# Tuning a minibinder against a nucleotidyltransferase domain

The target is a nucleotidyltransferase domain-containing protein from the TACK group.

Target sequence: MSLEKIKEPYRSLIEKLLDLLLSKLGDKLVSVIVYGSVARGSARKDSDIDLLIIAESLPKSRMMRQKLFLSIEGNLEPLMNDLWDKGFYLDFSPIMLSPEEASKIRPIYLDMVEDSIILYDKNGFFKSRLNGVT

Starting binder: DEEEEEEDEEDGKLDEDELEVLEIRANKYAQKVKHRSRHSDNKEKTDEAKELLEEISILLDGADGDSSVSYEEIALLLSDLRDELKEMRPSR

Predicted starting complex, target first:
């Protein structure tokens, strides 16, 4: 699993988030990608966790997408509070896209080609889009 | 040619979806303030975080009525609260 590329405490937290995303979204979940400093292994204790989440049947509204993610994140609140007490002041920074939206966003993938970690990718959806960038 | 919704009916008025998002975010940080205030040795920062949370709560309570507060204004306050929480250090 590509999770082994991610350092603790981010790895365990992200693994639990992935399980919750799969539980909530089921077959609608298409891809989950970590990028940014966590993926590069250069995250500081106050770094956010940058995520790209691709899923079918997302609300069109940005606010409703934020509400959806926050409801899933809420199940991690005790663990996240404990990490904050230990000096890991992390938060998730999600981007949520439909498959159609993800197919149109090529420049955003340039930052992910060399540094991203693909955690979940139904039928290679995201991987095939990354290959098209190069 | 489908007509889009009219230009903003009222500047700064929160819609229901915006209010729900802000309320969930406020509750998320309220739990962190409560937990960290019991374990922090920085009482000045703890008091500042509690005051900011109270300000956010007052604005959210007034948002259902005649409010000129926008999503962006409350979101900035929540961002400030997150920064204050990062400055609170556990007692060690």
């Amino acid at each position: 699993m590509s999770l082994e590329k991610i350092k603790e405490p981010y790895r365990s937290l992200i693994e639990k988030l992935l399980d919750l995303l799969l539980s909530k979204l089921g077959d609608k979940l298409v891809s989950v990608i970590v990028y940014g400093s966590v993926a590069r292994g250069s995250a500081r204790k106050d770094s956010d966790i940058d995520l790209l989440i691709i899923a079918e049947s997302l609300p069109k509204s940005r606010m409703m997408r934020q509400k959806l993610f926050l409801s899933i994140e809420g199940n991690l609140e005790p663990l996240m509070n404990d990490l904050w007490d230990k000096g890991f002041y992390l938060d998730f920074s999600p981007i949520m896209l439909s498959p159609e939206e993800a197919s149109k966003i090529r420049p955003i993938y340039l930052d992910m080609v060399e540094d991203s970690i693909i955690l979940y990718d139904k039928n290679g959806f995201f991987k095939s889009r990354l290959n098209g960038v190069t | 040619d489908e007509e889009e919704e009219e230009e903003d009916e009222e500047d700064g008025k929160l819609d229901e979806d915006e209010l729900e998002v802000l309320e969930i975010r406020a509750n998320k940080y309220a739990q962190k303030v409560k937990h960290r205030s019991r374990h922090s040795d920085n009482k000045e920062k703890t008091d500042e975080a509690k005051e900011l949370l109270e300000e956010i709560s007052i604005l959210l309570d007034g948002a259902d009525g005649d409010s000129s507060v926008s999503y962006e204004e409350i979101a900035l306050l929540l961002s400030d609260l997150r920064d204050e929480l990062k400055e609170m250090r556990p007692s060690r």

Every structure and outcome here comes from computational prediction, with nothing measured at the bench.

## Helix 1 and the target's acidic side chains

Step 1 makes two replacements in the binder, H35→Y and R92→Q, and predicted affinity falls. H35 on helix 1 hydrogen-bonds to target D85, which the terminal R92 only grazes. The variant cannot be placed reliably, so its contacts offer no explanation. The starting binder remains the template, the design on which the next replacements are made.

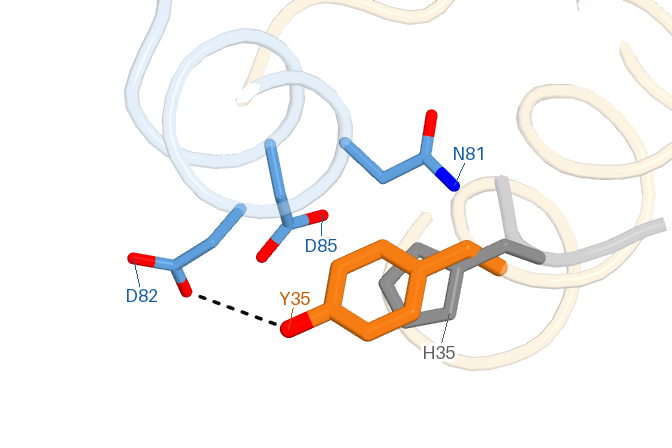
H35→Y beside target N81, D82 and D85, with the old side chain gray, the new one orange and target residues blue. Each close-up shows one of several predicted models, with close polar atoms joined by dashes; the text counts only contacts that most of the models share.

Step 2 pairs Q31→S with R82→H, and the modelled interaction gets stronger. Q31 hardly reaches target E77, whereas serine hydrogen-bonds to it. On helix 3, R82 brushes target D48, W84 and D91, and histidine brushes only D91. Binder K32 trades its salt bridge with target E77 for one with D91, which also gains binder K86 as a partner and loses K28. The new hydrogen bond or the rearranged charge pairs could be responsible. Both replacements enter the template.

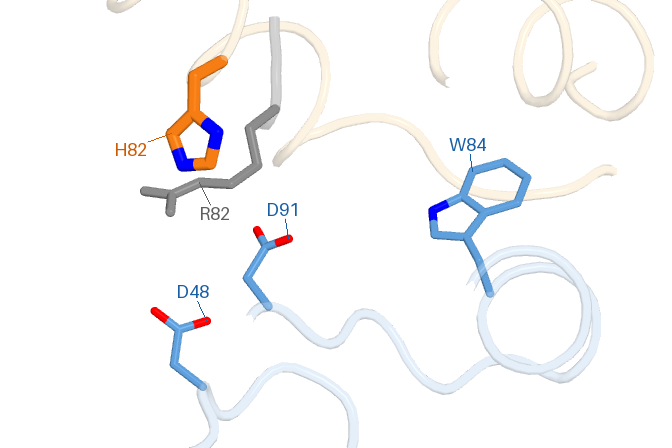
R82→H with target D48, W84 and D91.

With R25→Q and R89→K, step 3 scores below the template. Position 25 stays in marginal contact with target Q66 and L70, and lysine at 89 rests against target Y89 as arginine does. Target D91 switches from binder K86 to K28, which may account for the drop, despite a new hydrogen bond from the binder's M88 backbone to target W84.

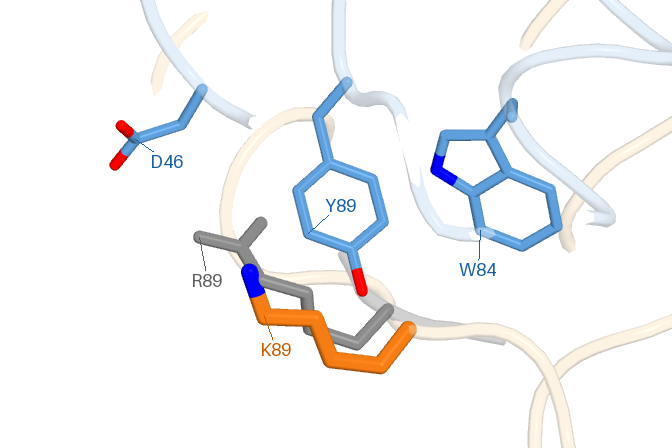
R89→K with target D46, W84 and Y89.

Step 4 tries E16→K alone, and predicted affinity rises. Neither side chain at this helix 1 position holds a steady contact with the target, so contacts do not explain the gain. Reversing the charge might suit the target's many acidic residues at longer range. K16 is carried forward.

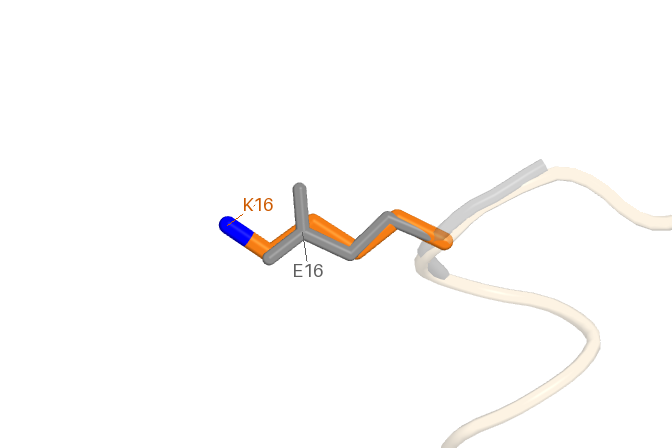
E16→K, with no target residue near enough to draw.

## Around target W84, D85 and Y89

Step 5 combines H35→Y with M88→V and is expected to give a much weaker binder. In the template, H35 lies against target N81 and hydrogen-bonds to D85, while M88 in the binder's C-terminal loop skims target W84. No dependable pose emerges, and the two effects cannot be separated.

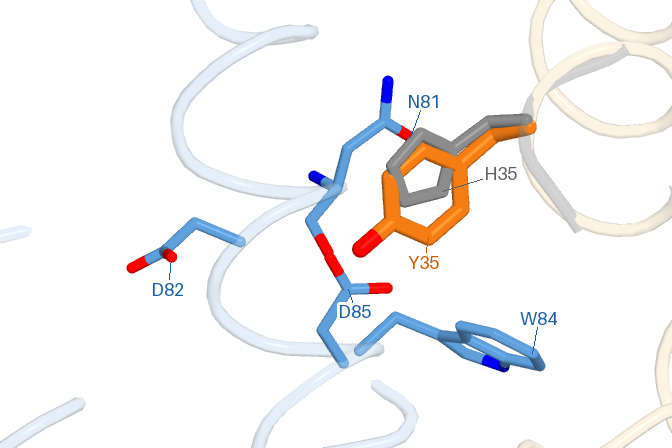
H35→Y near target N81, D82, W84 and D85, with the variant laid onto the template's pose.

Step 6 combines H35→Y with H39→R and is expected to give a stronger binder. Tyrosine keeps histidine's contacts with target N81 and D85 and adds packing against D85. R39 lies against target W84, which H39 scarcely touches, and arginine's flat, charged end generally suits an aromatic ring. Binder K86 also gains hydrogen bonds to the backbone of target D46 and Y89, and the binder's M88 backbone gains one to target W84.

Since Y35 also appears in two losing pairs, it is tempting to credit R39, but neither is tested alone. Both join the template.

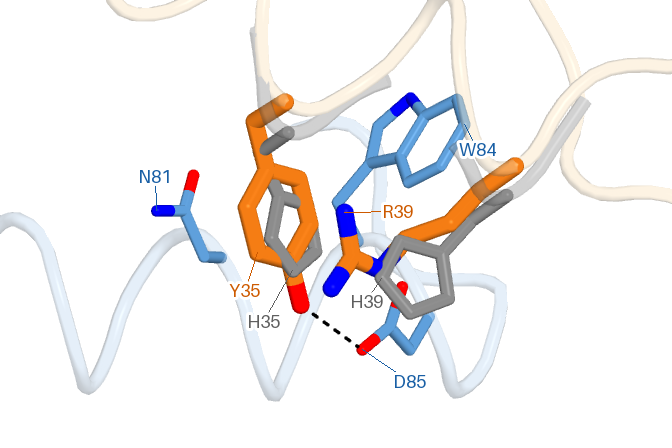
H35→Y and H39→R with target N81, W84 and D85.

In step 7, R89→L and R92→Q together are strongly disfavored by the calculation. The template's R89 packs against target Y89, while R92 has no lasting contact. That makes position 89 the likelier cause, though the variant has no trustworthy pose to check.

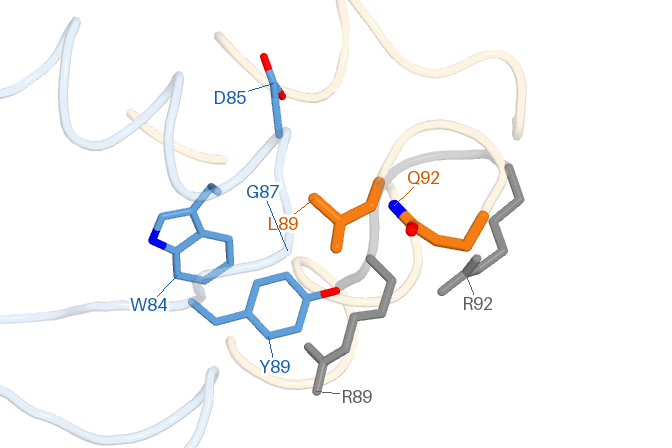
R89→L and R92→Q with target W84, D85, G87 and Y89.

Step 8 puts R89→L with S40→T, and predicted affinity falls sharply. Loop position 40 makes no steady contact in either form. Leucine only grazes target D85 and Y89, and the binder shifts. Its K32 gives up target D91 to K28, and its K86 loses the backbone of target D46. New hydrogen bonds from binder Y29 and K32 apparently do not compensate.

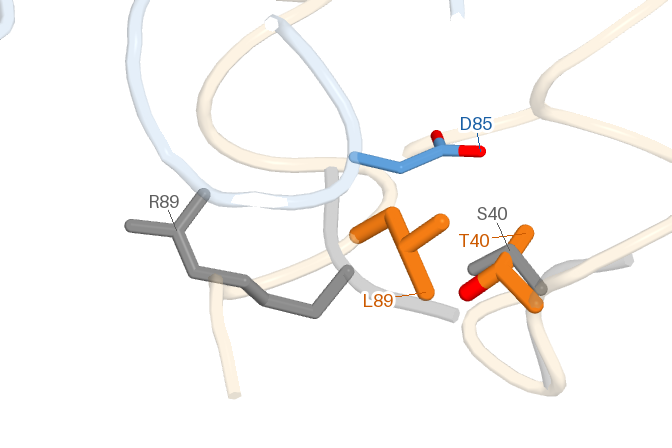
R89→L and S40→T with target D85, the old binder laid onto the new pose.

## Along the binding face of helix 1

G12→R and R36→M, in step 9, score far below the template. G12 sits in a loop without a stable target contact, and R36 leans on target W84. The variant's placement is too uncertain to interpret. Losing either glycine's flexibility or arginine's charge could matter.

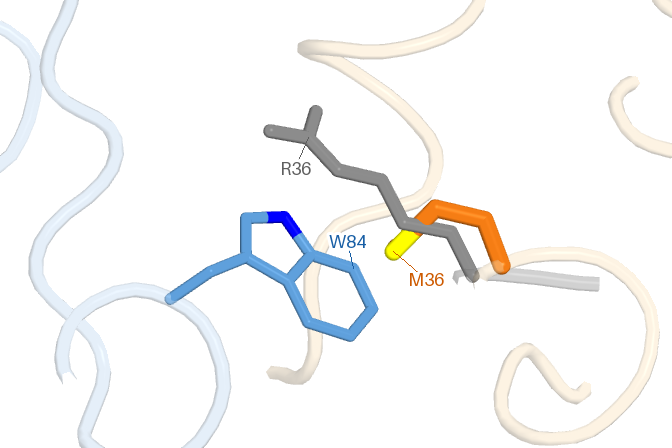
R36→M beside target W84, with the variant superimposed on the template's pose.

Step 10 introduces I24→M and G65→K, leaving predicted affinity about the same. Methionine keeps isoleucine's packing against target K67 and L70 and extends to S71, while binder K28 loses its packing against target L70. Loop position 65 has no steady contact before or after. The small changes may cancel, and neither replacement is kept.

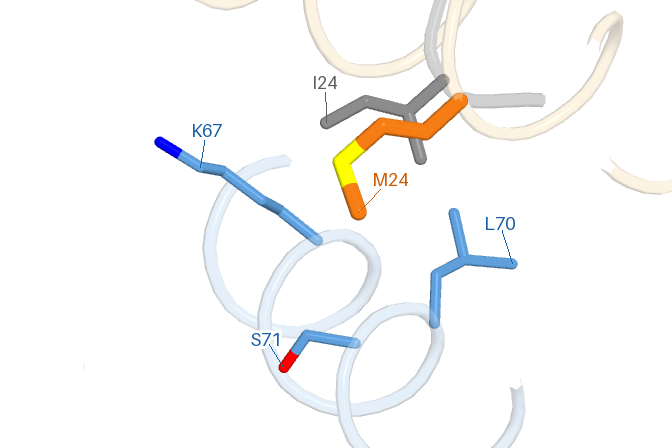
I24→M with target K67, L70 and S71.

Step 11 tests R25→K with R36→M, and the modelled interaction gets much weaker. R25 packs against target Q66, which lysine hardly reaches. Methionine still meets target W84, but the pose shifts: binder E20 and I24 stop packing against target K67, as does binder K28 against target L70. Simply touching W84 seems insufficient to hold the helix in place, although either replacement could cause the movement.

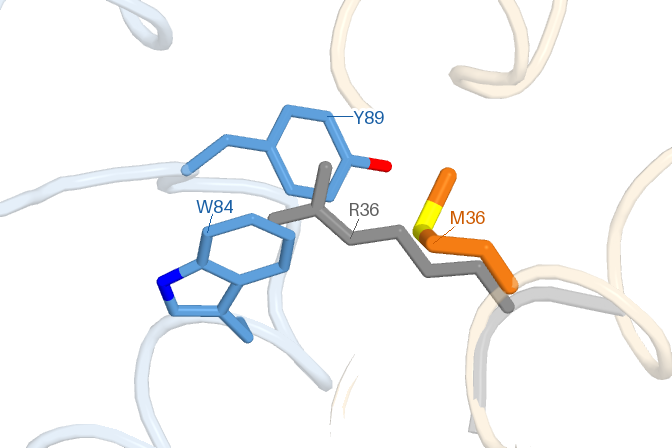
R36→M with target W84 and Y89, the old binder superimposed on the new pose.

## The C-terminal loop, helix 3 and the middle of helix 1

Step 12 brings D17→E and P90→I, and predicted affinity falls steeply. D17 on helix 1 contacts target M64, while P90 nestles against target W84, D85 and Y89. Proline's rigid ring may help shape the loop, but without a reliable pose or a separate test, that remains an inference.

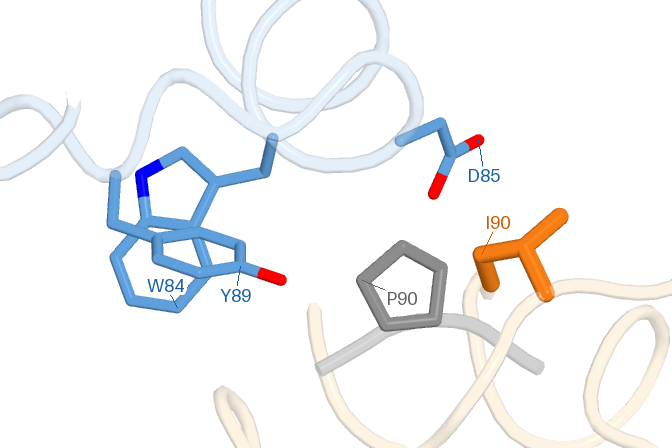
P90→I with target W84, D85 and Y89.

For step 13 the replacements are T46→V and R89→M, a pair the calculation heavily disfavors. Position 46 on helix 2 has no steady target contact either way. Methionine keeps arginine's packing against target Y89 and adds W84, but in a different binding pose, so the extra contact is no simple addition to the template's interface.

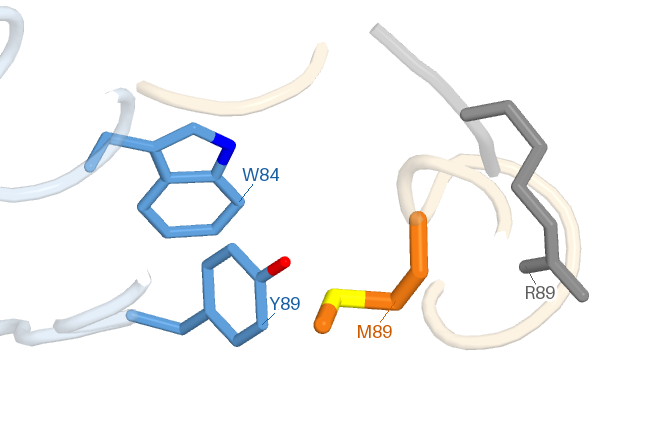
R89→M with target W84 and Y89, the old binder laid onto the new pose.

Step 14 changes helix 3 with H82→D and K86→I, and the result scores far below the template. H82 only skims target D91, but K86 forms salt bridges with target D48 and D91 and hydrogen-bonds to the backbone of D46 and Y89. An isoleucine side chain can do none of this, and aspartate puts negative charge near an acidic patch. Both plausibly hurt, though the variant yields no convincing pose.

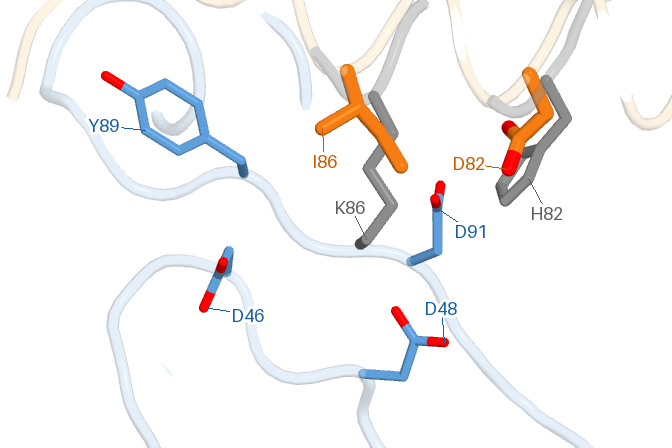
K86→I and H82→D with target D46, D48, Y89 and D91, the variant laid onto the template's pose.

Step 15 installs two aromatics, S31→F and R89→W, and the modelled interaction gets weaker. Serine's hydrogen bond to target E77 gives way to phenylalanine packing against target Q66, F69, L70 and P94. Tryptophan retains target Y89 and adds D46. These contacts belong to a different pose, which suggests that the bulkier pair fits the original arrangement poorly.

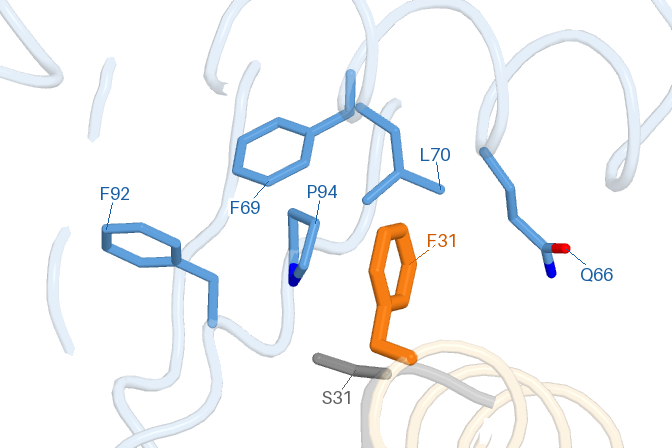
S31→F with target Q66, F69, L70, F92 and P94, the old binder laid onto the new pose.

With K32→L and R36→Y, the step 16 variant is expected to be a far weaker binder. Leucine cannot reproduce K32's salt bridge to target D91. Whether tyrosine takes over R36's contact with target W84 is unclear, because the pose is uncertain. Removing two positive charges from this face is a plausible cause.

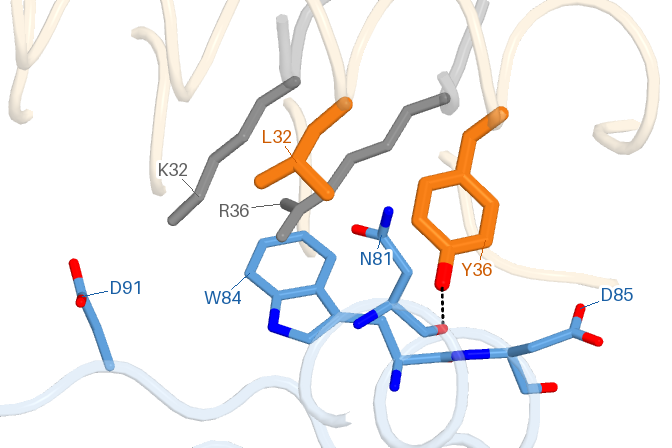
R36→Y and K32→L with target N81, W84, D85 and D91.

Step 17 makes R89→L on its own, and predicted affinity falls a long way. Arginine's packing against target Y89 is replaced by a hydrogen bond from leucine's backbone. The pose shifts, and binder K86 loses its links to target D46 and D48, while binder I24 comes off target K67. This replacement alone is therefore enough for a large loss, and it could explain steps 7 and 8. Arginine's length and charge may help seat the loop so that K86 reaches its partners.

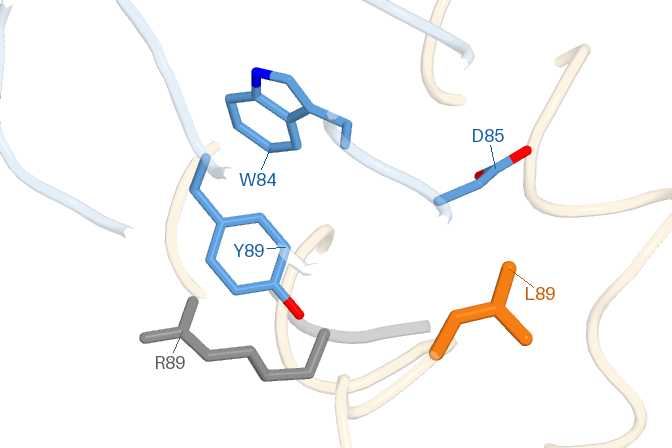
R89→L with target W84, D85 and Y89.

## The interface as a whole

The best design is the template from step 6, which carries E16→K, Q31→S, H35→Y, H39→R and R82→H. Its predicted affinity is far above that of the starting binder, and its interface is modelled with confidence.

Final binder: DEEEEEEDEEDGKLDKDELEVLEIRANKYASKVKYRSRRSDNKEKTDEAKELLEEISILLDGADGDSSVSYEEIALLLSDLHDELKEMRPSR

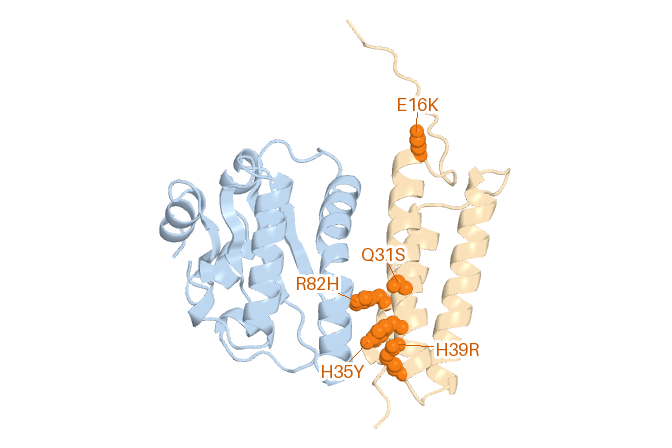
The final complex, with the target pale blue, the binder pale orange and the side chains that differ from the start as orange spheres.

The predictions favor a helix that covers target M63, M64, K67 and L70 using binder D17, E18, V21 and I24, helped by Y71 from helix 3 and a salt bridge from E20 to target K67. Methionine appears tolerated at 24. Farther along, the favored side chains are positive or hydrogen-bonding: K28 for target E73, a small serine at 31 for target E77, K32 for target D91 and Y35 for target D85, the last favored only alongside R39. Binder K86 ties into the acidic patch at target D48 and D91, and lysine is preferred to glutamate at 16 even without a steady contact.

Around target W84 and Y89, the predictions favor binder arginines at 36, 39 and 89, with proline at 90. The clearest thing to avoid is leucine at 89, and lysine, methionine and tryptophan there all belong to losing pairs. Variants that replace K32, R36, K86 or P90 are also strongly disfavored, though always with a second replacement present. Overall, the calculations favor keeping the binder's positive charges at this interface over trading them for hydrophobic contact.